The target is an HTH marR-type domain-containing protein from an unclassified Candidatus Tectomicrobia, and the sequence may represent just one domain of it.

Target sequence: MVEGQDALGMRLKRALDRLADRRRPADRDAVCCRGLTYSQWALLRTLCEEGGGAGLPMGALAARLGLTPSGATRCADPLVERGLIERRLRPGDRRVCCLIPTPEGLSLGHEITAECAAGDRALLERLPAGEREAAVRAVERLAQEAETLFLPLDPCCLPDYQEEK

The site comprises two helices, a glycine-rich loop and neighboring strands. A helical minibinder of 70 residues meets it with its first and third helices.

Starting binder: MSEYEEANQKAYNEAREFLYKIFPDNKEKIDEVLEEKKKEIEGETDPEEIEWEYYQAIADYYQAYFRGEV

In silico complex, binder last:
């Protein structure tokens, strides 16, 4: 363990928290004004960004959202009812039910994303032009790595093997 | 032109208008992708299958755009 790494981790935590505190209320307003809960938005956004024309099976969607399959179903049902997503059987394996965004769901997803991104765009413009790409790439890489940290996962709740013994 | 060729062209035009509205700066690439889909399903006669194919193309384009691939 290196003390510099501990300090860098604390700096990252503080920066992420400060960004979230500033961004989350604006994001929540954009989502709620369009009649979605934040969980419903997360589901729609994931389908729009990651599903493509094939969509995603319910289990994969649940895993990406950190939900049980039944929790994902309850979140998806209102979106299906509103015509923002559809359930379709996978071609070639009709036992697999996939969720696919509809054109209306893609349009709504785009509107919310664009509204949320306006603040992010303004923030980037406050950085020197030569630093913008690197800043975005660093955040994207952290987001990619964070996807694997959805293992059970709170370090305090993972037994330290010392505690387990 | 046959009824199924007219249905294909109509669905193509609707998909194109949808994508142009969302991604107005990408018209050339949108046309390229939709022309490939049109050729891919040439000869399909079921209007519902034709419409479904273009909905999938729209969703695929959105995913690719978000990922920086188009």
């Amino acid at each position: 363990m290196v003390e510099g790494q501990d300090a860098l981790g604390m700096r990252l935590k503080r920066a992420l928290d400060r960004l979230a505190d500033r961004r989350r209320p604006a994001d929540r307003d954009a989502v709620c004004c369009r009649g979605l809960t934040y969980s419903q938005w997360a589901l729609l956004r994931t389908l729009c960004e990651e599903g493509g024309g094939a969509g995603l099976p319910m289990g994969a969607l649940a895993a990406r959202l950190g939900l049980t399959p039944s929790g994902a179903t309850r979140c998806a049902d209102p979106l299906v009812e509103r015509g923002l997503i559809e359930r379709r059987l996978r071609p070639g394996d009709r036992r697999v039910c996939c969720l696919i965004p509809t054109p209306e769901g893609l349009s709504l997803g785009h509107e919310i994303t664009a509204e949320c991104a306006a603040g992010d765009r303004a923030l980037l413009e406050r950085l020197p032009a030569g630093e913008r790409e690197a800043a975005v790439r660093a955040v994207e890489r952290l987001a990619q790595e964070a996807e694997t940290l959805f293992l059970p996962l709170d370090p305090c709740c993972l037994p330290d093997y010392q505690e387990e013994k | 032109m046959s009824e199924y060729e007219e249905a294909n062209q109509k669905a193509y035009n609707e998909a194109r208008e949808f994508l142009y509205k969302i991604f107005p700066d990408n018209k050339e690439k949108i046309d390229e992708v939709l022309e490939e889909k049109k050729k891919e399903i040439e000869g399909e006669t079921d209007p519902e299958e034709i419409e479904w194919e273009y909905y999938q193309a729209i969703a695929d384009y959105y995913q690719a755009y978000f990922r920086g691939e188009v």

All structures and binding outcomes here come from computation, and none is a laboratory measurement. Each round alters the parent sequence, meaning the best design so far.

We begin with A59→V in the binder's third helix, where the alanine rests against target G52. Does this raise, lower or preserve predicted binding? It lowers it. No reliable bound arrangement emerges, so we can only suspect that a branched side chain fits poorly with these particular neighbors.

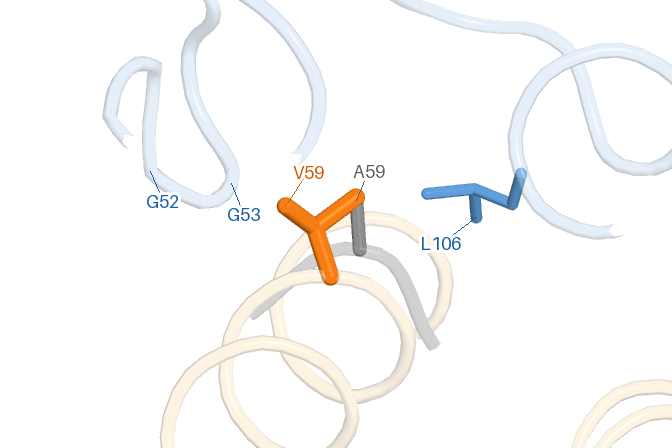
The A59→V change near target G52, G53 and L106, with the old side chain gray, the new one orange and target residues blue. Each close-up shows one of several predicted models, with close polar atoms joined by dashes; some don't hold up in repeat predictions, and the text doesn't count them.

Next comes I22→L in the first helix, where the isoleucine touches target H110. True or false: predicted binding changes very little. False; it improves, and we keep the change. L22 still touches H110 and now hydrogen-bonds to it through its own backbone, while binder F23 reaches H110 and F18 reaches target L106. Moving the side chain's branch outward probably lets this helix settle closer.

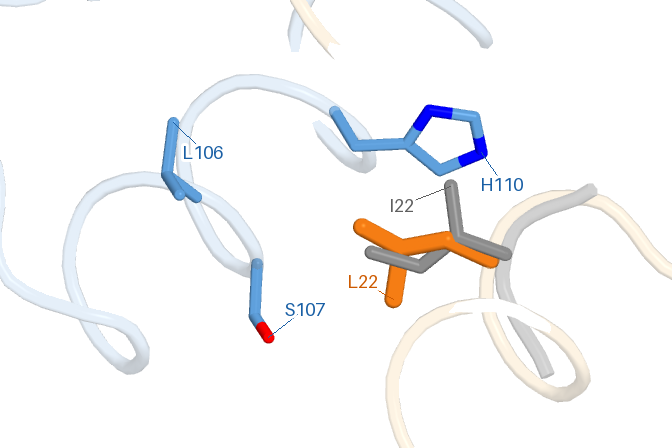
The I22→L change near target L106, S107 and H110.

Now take Y62→S with F66→D, both in the third helix. The tyrosine lies against target C48, L106 and H110 and bonds to the H110 backbone; the phenylalanine touches target E49 and T113. Has predicted binding improved? No, it has declined. S62 makes no lasting contact, and D66 only grazes H110. Losing two rings plausibly leaves too little surface covered, though we cannot divide the blame.

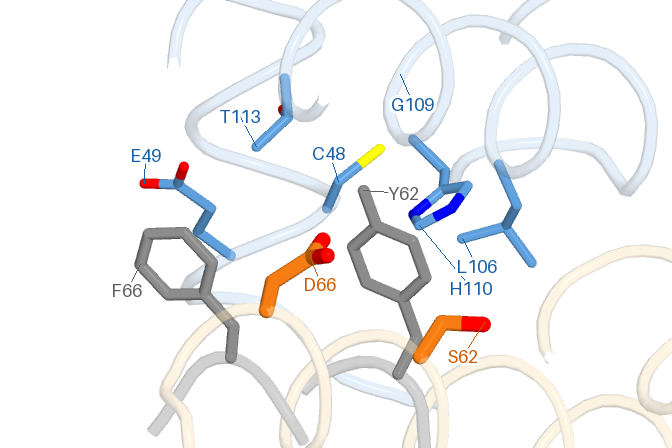
The Y62→S and F66→D changes near target C48, E49, L106, H110 and T113.

In the same helix, I58→D replaces an isoleucine that only brushes target L106. Does it bring about stronger binding? No, modelled binding weakens. The aspartate brushes L106 too, and binder Q56 gains a bond to the target's G53 backbone. These contacts do not explain the decline; perhaps a charge here unsettles the binder's own packing.

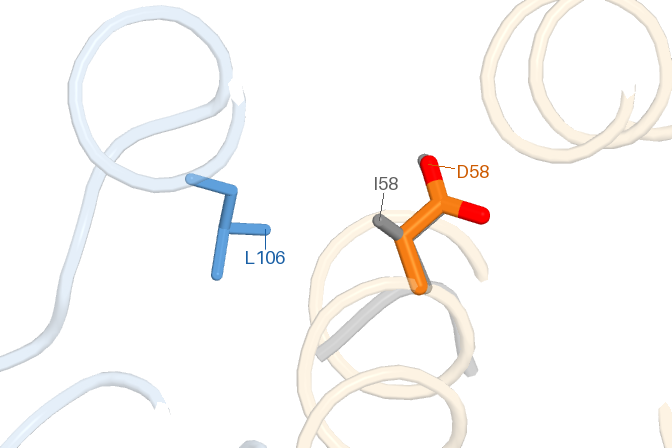
The I58→D change near target L106.

Consider Y55→G with Y62→H. Y55, also in the third helix, covers target I100, P101 and P103 and bonds to the P101 backbone, while Y62 spans target C48, L106 and H110. Should we expect a stronger binder or a weaker one? A far weaker one is predicted, with no dependable placement on the target. Glycine removes a side chain and destabilizes helices, and histidine has less reach than tyrosine, so either could be responsible.

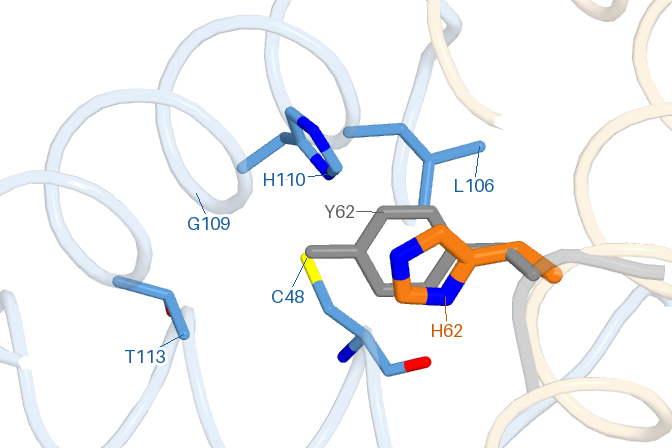
The Y62→H change near target C48, L106 and H110.

Q63→N alters a third-helix glutamine that touches target E49, E50 and G52 and bonds to the E50 backbone. Does predicted binding rise, fall or hold? It falls sharply, and the complex becomes uncertain. Asparagine carries the same amide on a stalk one carbon shorter, probably too short to reach the loop's backbone.

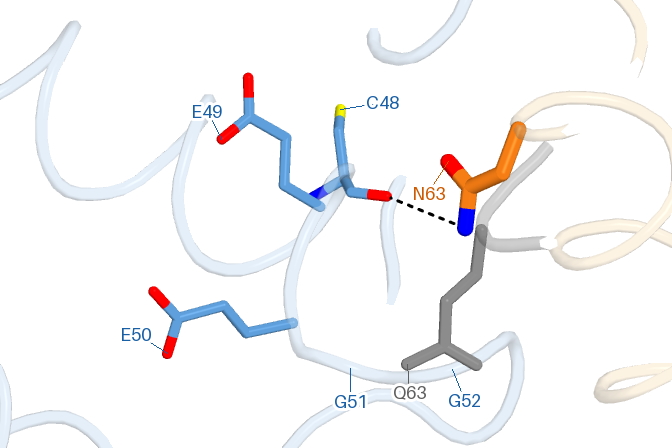
The Q63→N change near target E49, E50 and G52.

Y55→H replaces the ring lying over target I100, P101 and P103. True or false: this makes little difference to predicted binding. False; it improves, giving us a new parent sequence. H55 keeps the P103 contact and the P101 backbone bond, and adds a hydrogen bond to target E86. A smaller, polar ring seems to suit this spot beside an acidic residue.

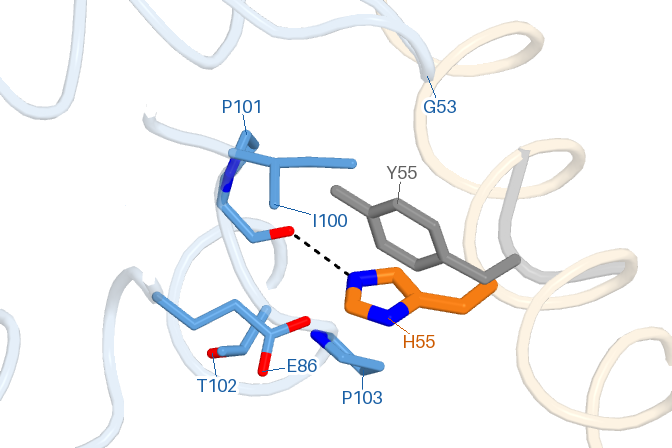
The Y55→H change near target E86, I100, P101 and P103.

The next round pairs M1→P, at a binder terminus with no lasting target contact, with F66→A, which replaces a ring touching target E49. Is predicted binding better than the parent's? Yes, by a wide margin, and both changes stay. P1 remains out of contact, while A66 still touches E49. Binder Q63 now meets E49 as well, and F18 regains a contact with target L106. Less bulk at 66 may allow closer seating, but neither change is tested alone.

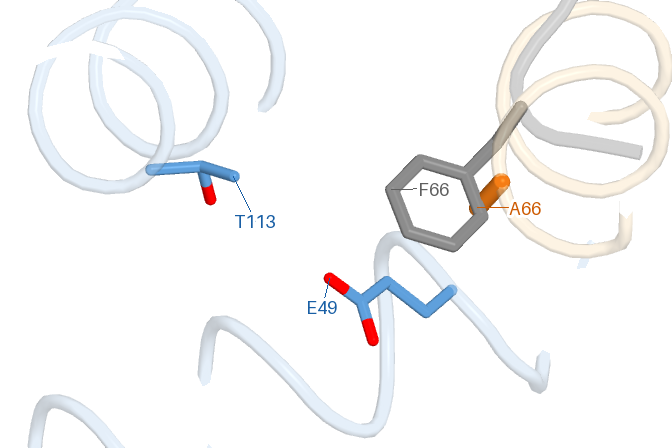
The F66→A change near target E49 and T113.

What of F18→V, Q56→V and A59→V together? F18, in the first helix, touches target P103, L106 and S107. In the third, Q56 bonds to the target's G53 backbone and A59 rests on G52. Does stronger binding result? Yes, in the prediction, and all three carry forward. V18 touches only P103, V56 covers G53 and A54, and V59 bridges G53 and P101. Binder L22 now reaches L106, and binder E49 reaches target P91. Compact nonpolar groups may let the surfaces reseat together. A59→V fared worse alone on the starting binder, so its effect apparently depends on its surroundings.

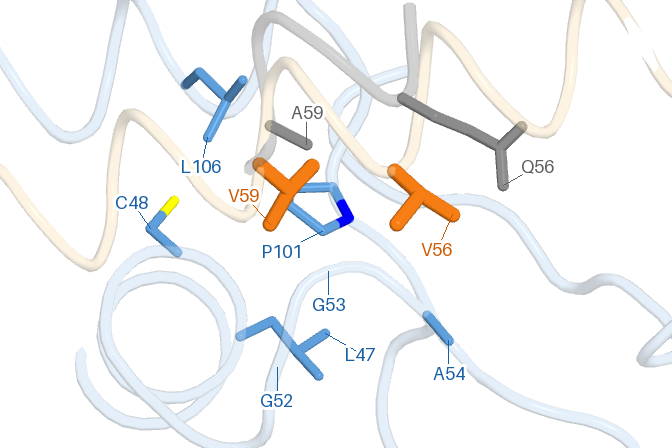
The A59→V and Q56→V changes near target G52, G53, A54 and P101.

Now try L22→I, V56→Q and V59→M. L22 touches target L106, S107 and H110, bonding to the last; V56 covers G53 and A54, and V59 meets G53 and P101. Is this a stronger binder or a weaker one? A weaker one, as computed. M59 adds contacts with C48 and L106, but Q56 misses A54, I22 lacks the H110 bond, and binder H55, D60 and Q63 each lose a bond to target backbone. The extra packing seems not to repay those losses.

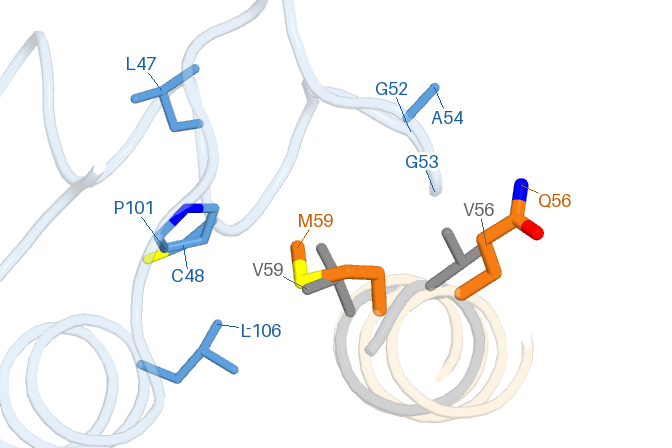
The V59→M and V56→Q changes near target C48, G53, A54, P101 and L106.

V18→R replaces the valine resting on target P103. Will predicted binding go up, go down or stay level? It goes down steeply, leaving no trustworthy bound structure. A long, charged side chain is probably hard to accommodate against this nonpolar proline.

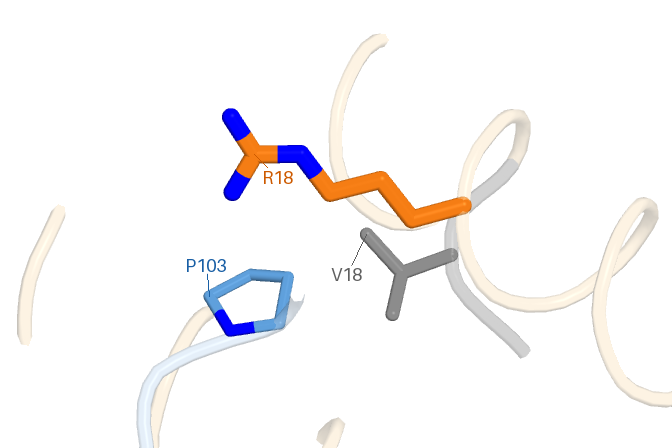
The V18→R change near target P103.

D60→E lengthens a third-helix aspartate that bonds to the target's G53 backbone. True or false: predicted binding hardly moves. True, and the parent sequence stays. E60 leans on G53 without the hydrogen bond, which suggests that this bond is dispensable or that packing makes up for it.

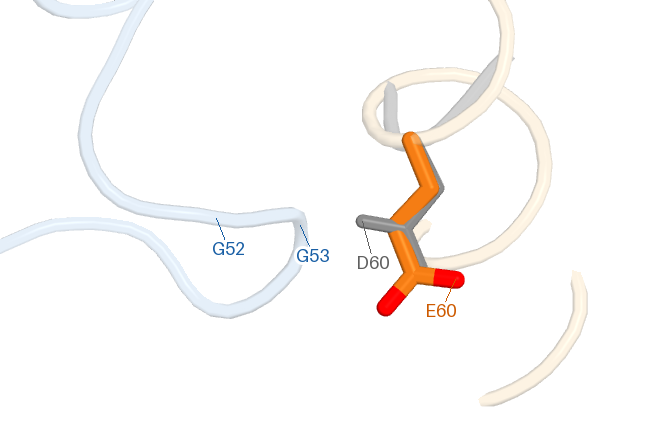
The D60→E change near target G52 and G53.

Take L22→Y with A66→V. The leucine sits against target L106, S107 and H110, and the alanine against target E49. Does modelled binding improve? No, it declines greatly, and the binder finds no convincing position. Both changes add bulk at existing contacts, so crowding at either is plausible.

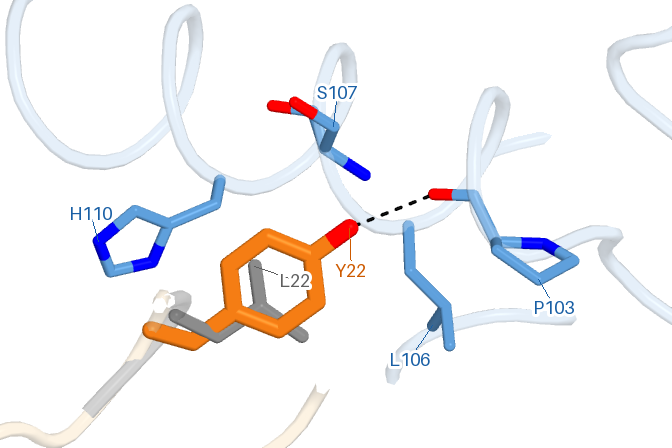
The L22→Y change near target P103, L106, S107 and H110.

Y62→R replaces the tyrosine spanning target C48, L106 and H110. Does this strengthen binding? No, predicted binding weakens drastically, with no reliable complex to inspect. Arginine has length and can donate hydrogen bonds, but this largely nonpolar patch appears to prefer tyrosine's broad, uncharged ring.

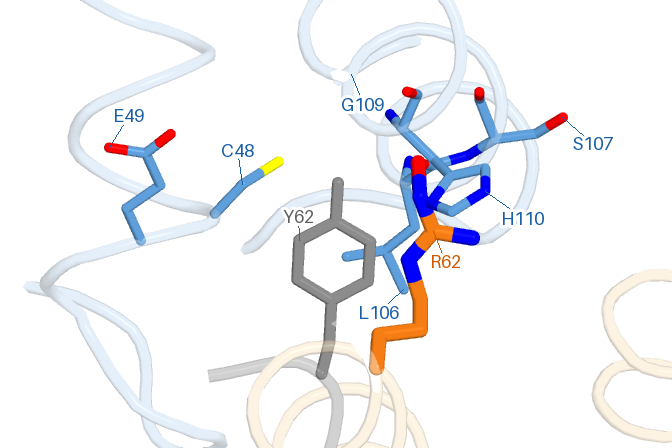
The Y62→R change near target C48, L106 and H110.

V56→P and V59→A alter the valines covering target G53, A54 and P101. Which describes the variant, stronger or weaker? Much weaker, by prediction. P56 touches G53 and I100, and A59 touches G52 and P101. Binder H55 gains contacts, but L22 loses target L106, E49 loses P91 and W52 loses A54. Proline may distort the helix while alanine fills less space, and we cannot separate the two effects.

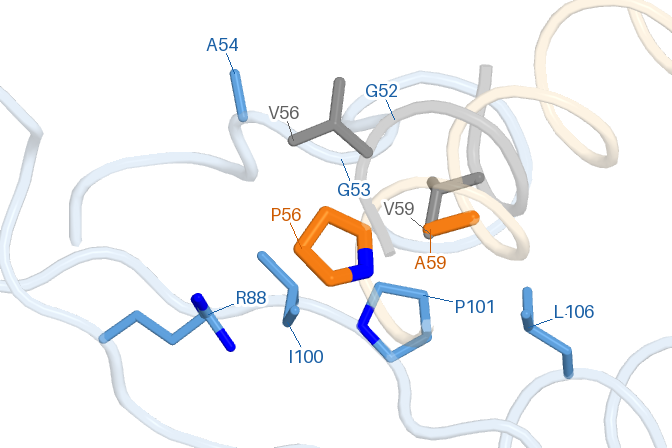
The V59→A and V56→P changes near target G52, G53, A54, I100 and P101.

Consider L22→D, E49→Q and Q63→M. L22 touches target L106, S107 and H110, and binder E49, in the third helix, touches target P91. Q63 by now bonds to the backbones of target L47, C48, E50 and G52. Is predicted binding raised, lowered or preserved? It is lowered severely. D22 bonds to S107 but leaves L106, Q49 still touches P91, and M63 only skims the loop region. Methionine cannot reproduce the amide's hydrogen bonds, a likely cost, although the other changes may contribute.

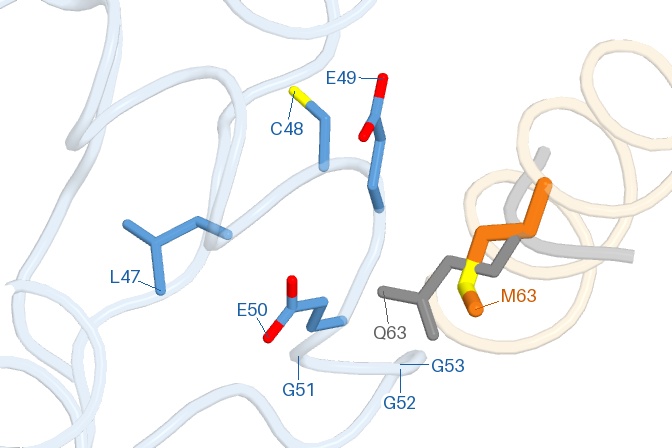
The Q63→M change near target L47, C48, E50 and G52.

The best design overall is therefore the one from the ninth round, carrying M1→P, F18→V, I22→L, Y55→H, Q56→V, A59→V and F66→A. It is predicted to bind far better than the starting binder, and its interface is modelled with confidence.

Final binder: PSEYEEANQKAYNEAREVLYKLFPDNKEKIDEVLEEKKKEIEGETDPEEIEWEYHVAIVDYYQAYARGEV

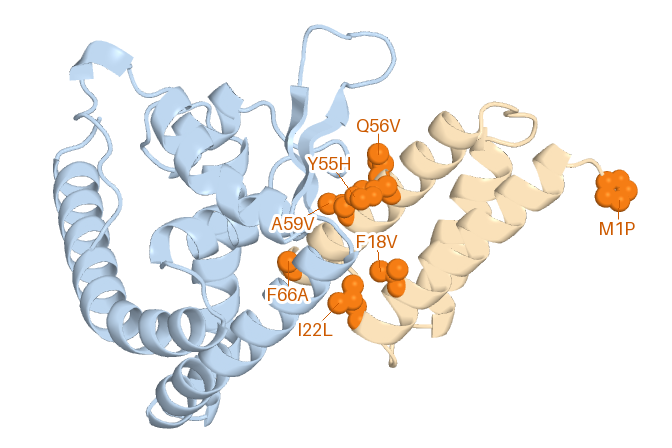
The final complex, with the target pale blue, the binder pale orange and side chains that differ from the start shown as orange spheres.

What, then, does this target want? The predictions favor glutamine at binder position 63, long enough to bond to the backbone around the glycine-rich loop, and tyrosine at 62, spread over target C48, L106 and H110. They favor leucine at 22 against the target's helix, and histidine at 55 bonding to the P101 backbone, although its bond to E86 does not persist in the final model. Binder W52, never varied, covers target A54, R88, P91 and I100, beside a salt bridge from binder E51 to R88.

Around these, the favored side chains are compact and nonpolar: valines at 18, 56 and 59 and alanine at 66, each supported only in combination with other changes. Position 60 accepts either acidic residue. The predictions argue against arginine at 18 or 62, aspartate at 58 and a shortened amide at 63. Less directly, they also discourage glycine at 55, proline at 56, a ring or charge at 22, and a side chain at 63 that cannot make the amide's hydrogen bonds.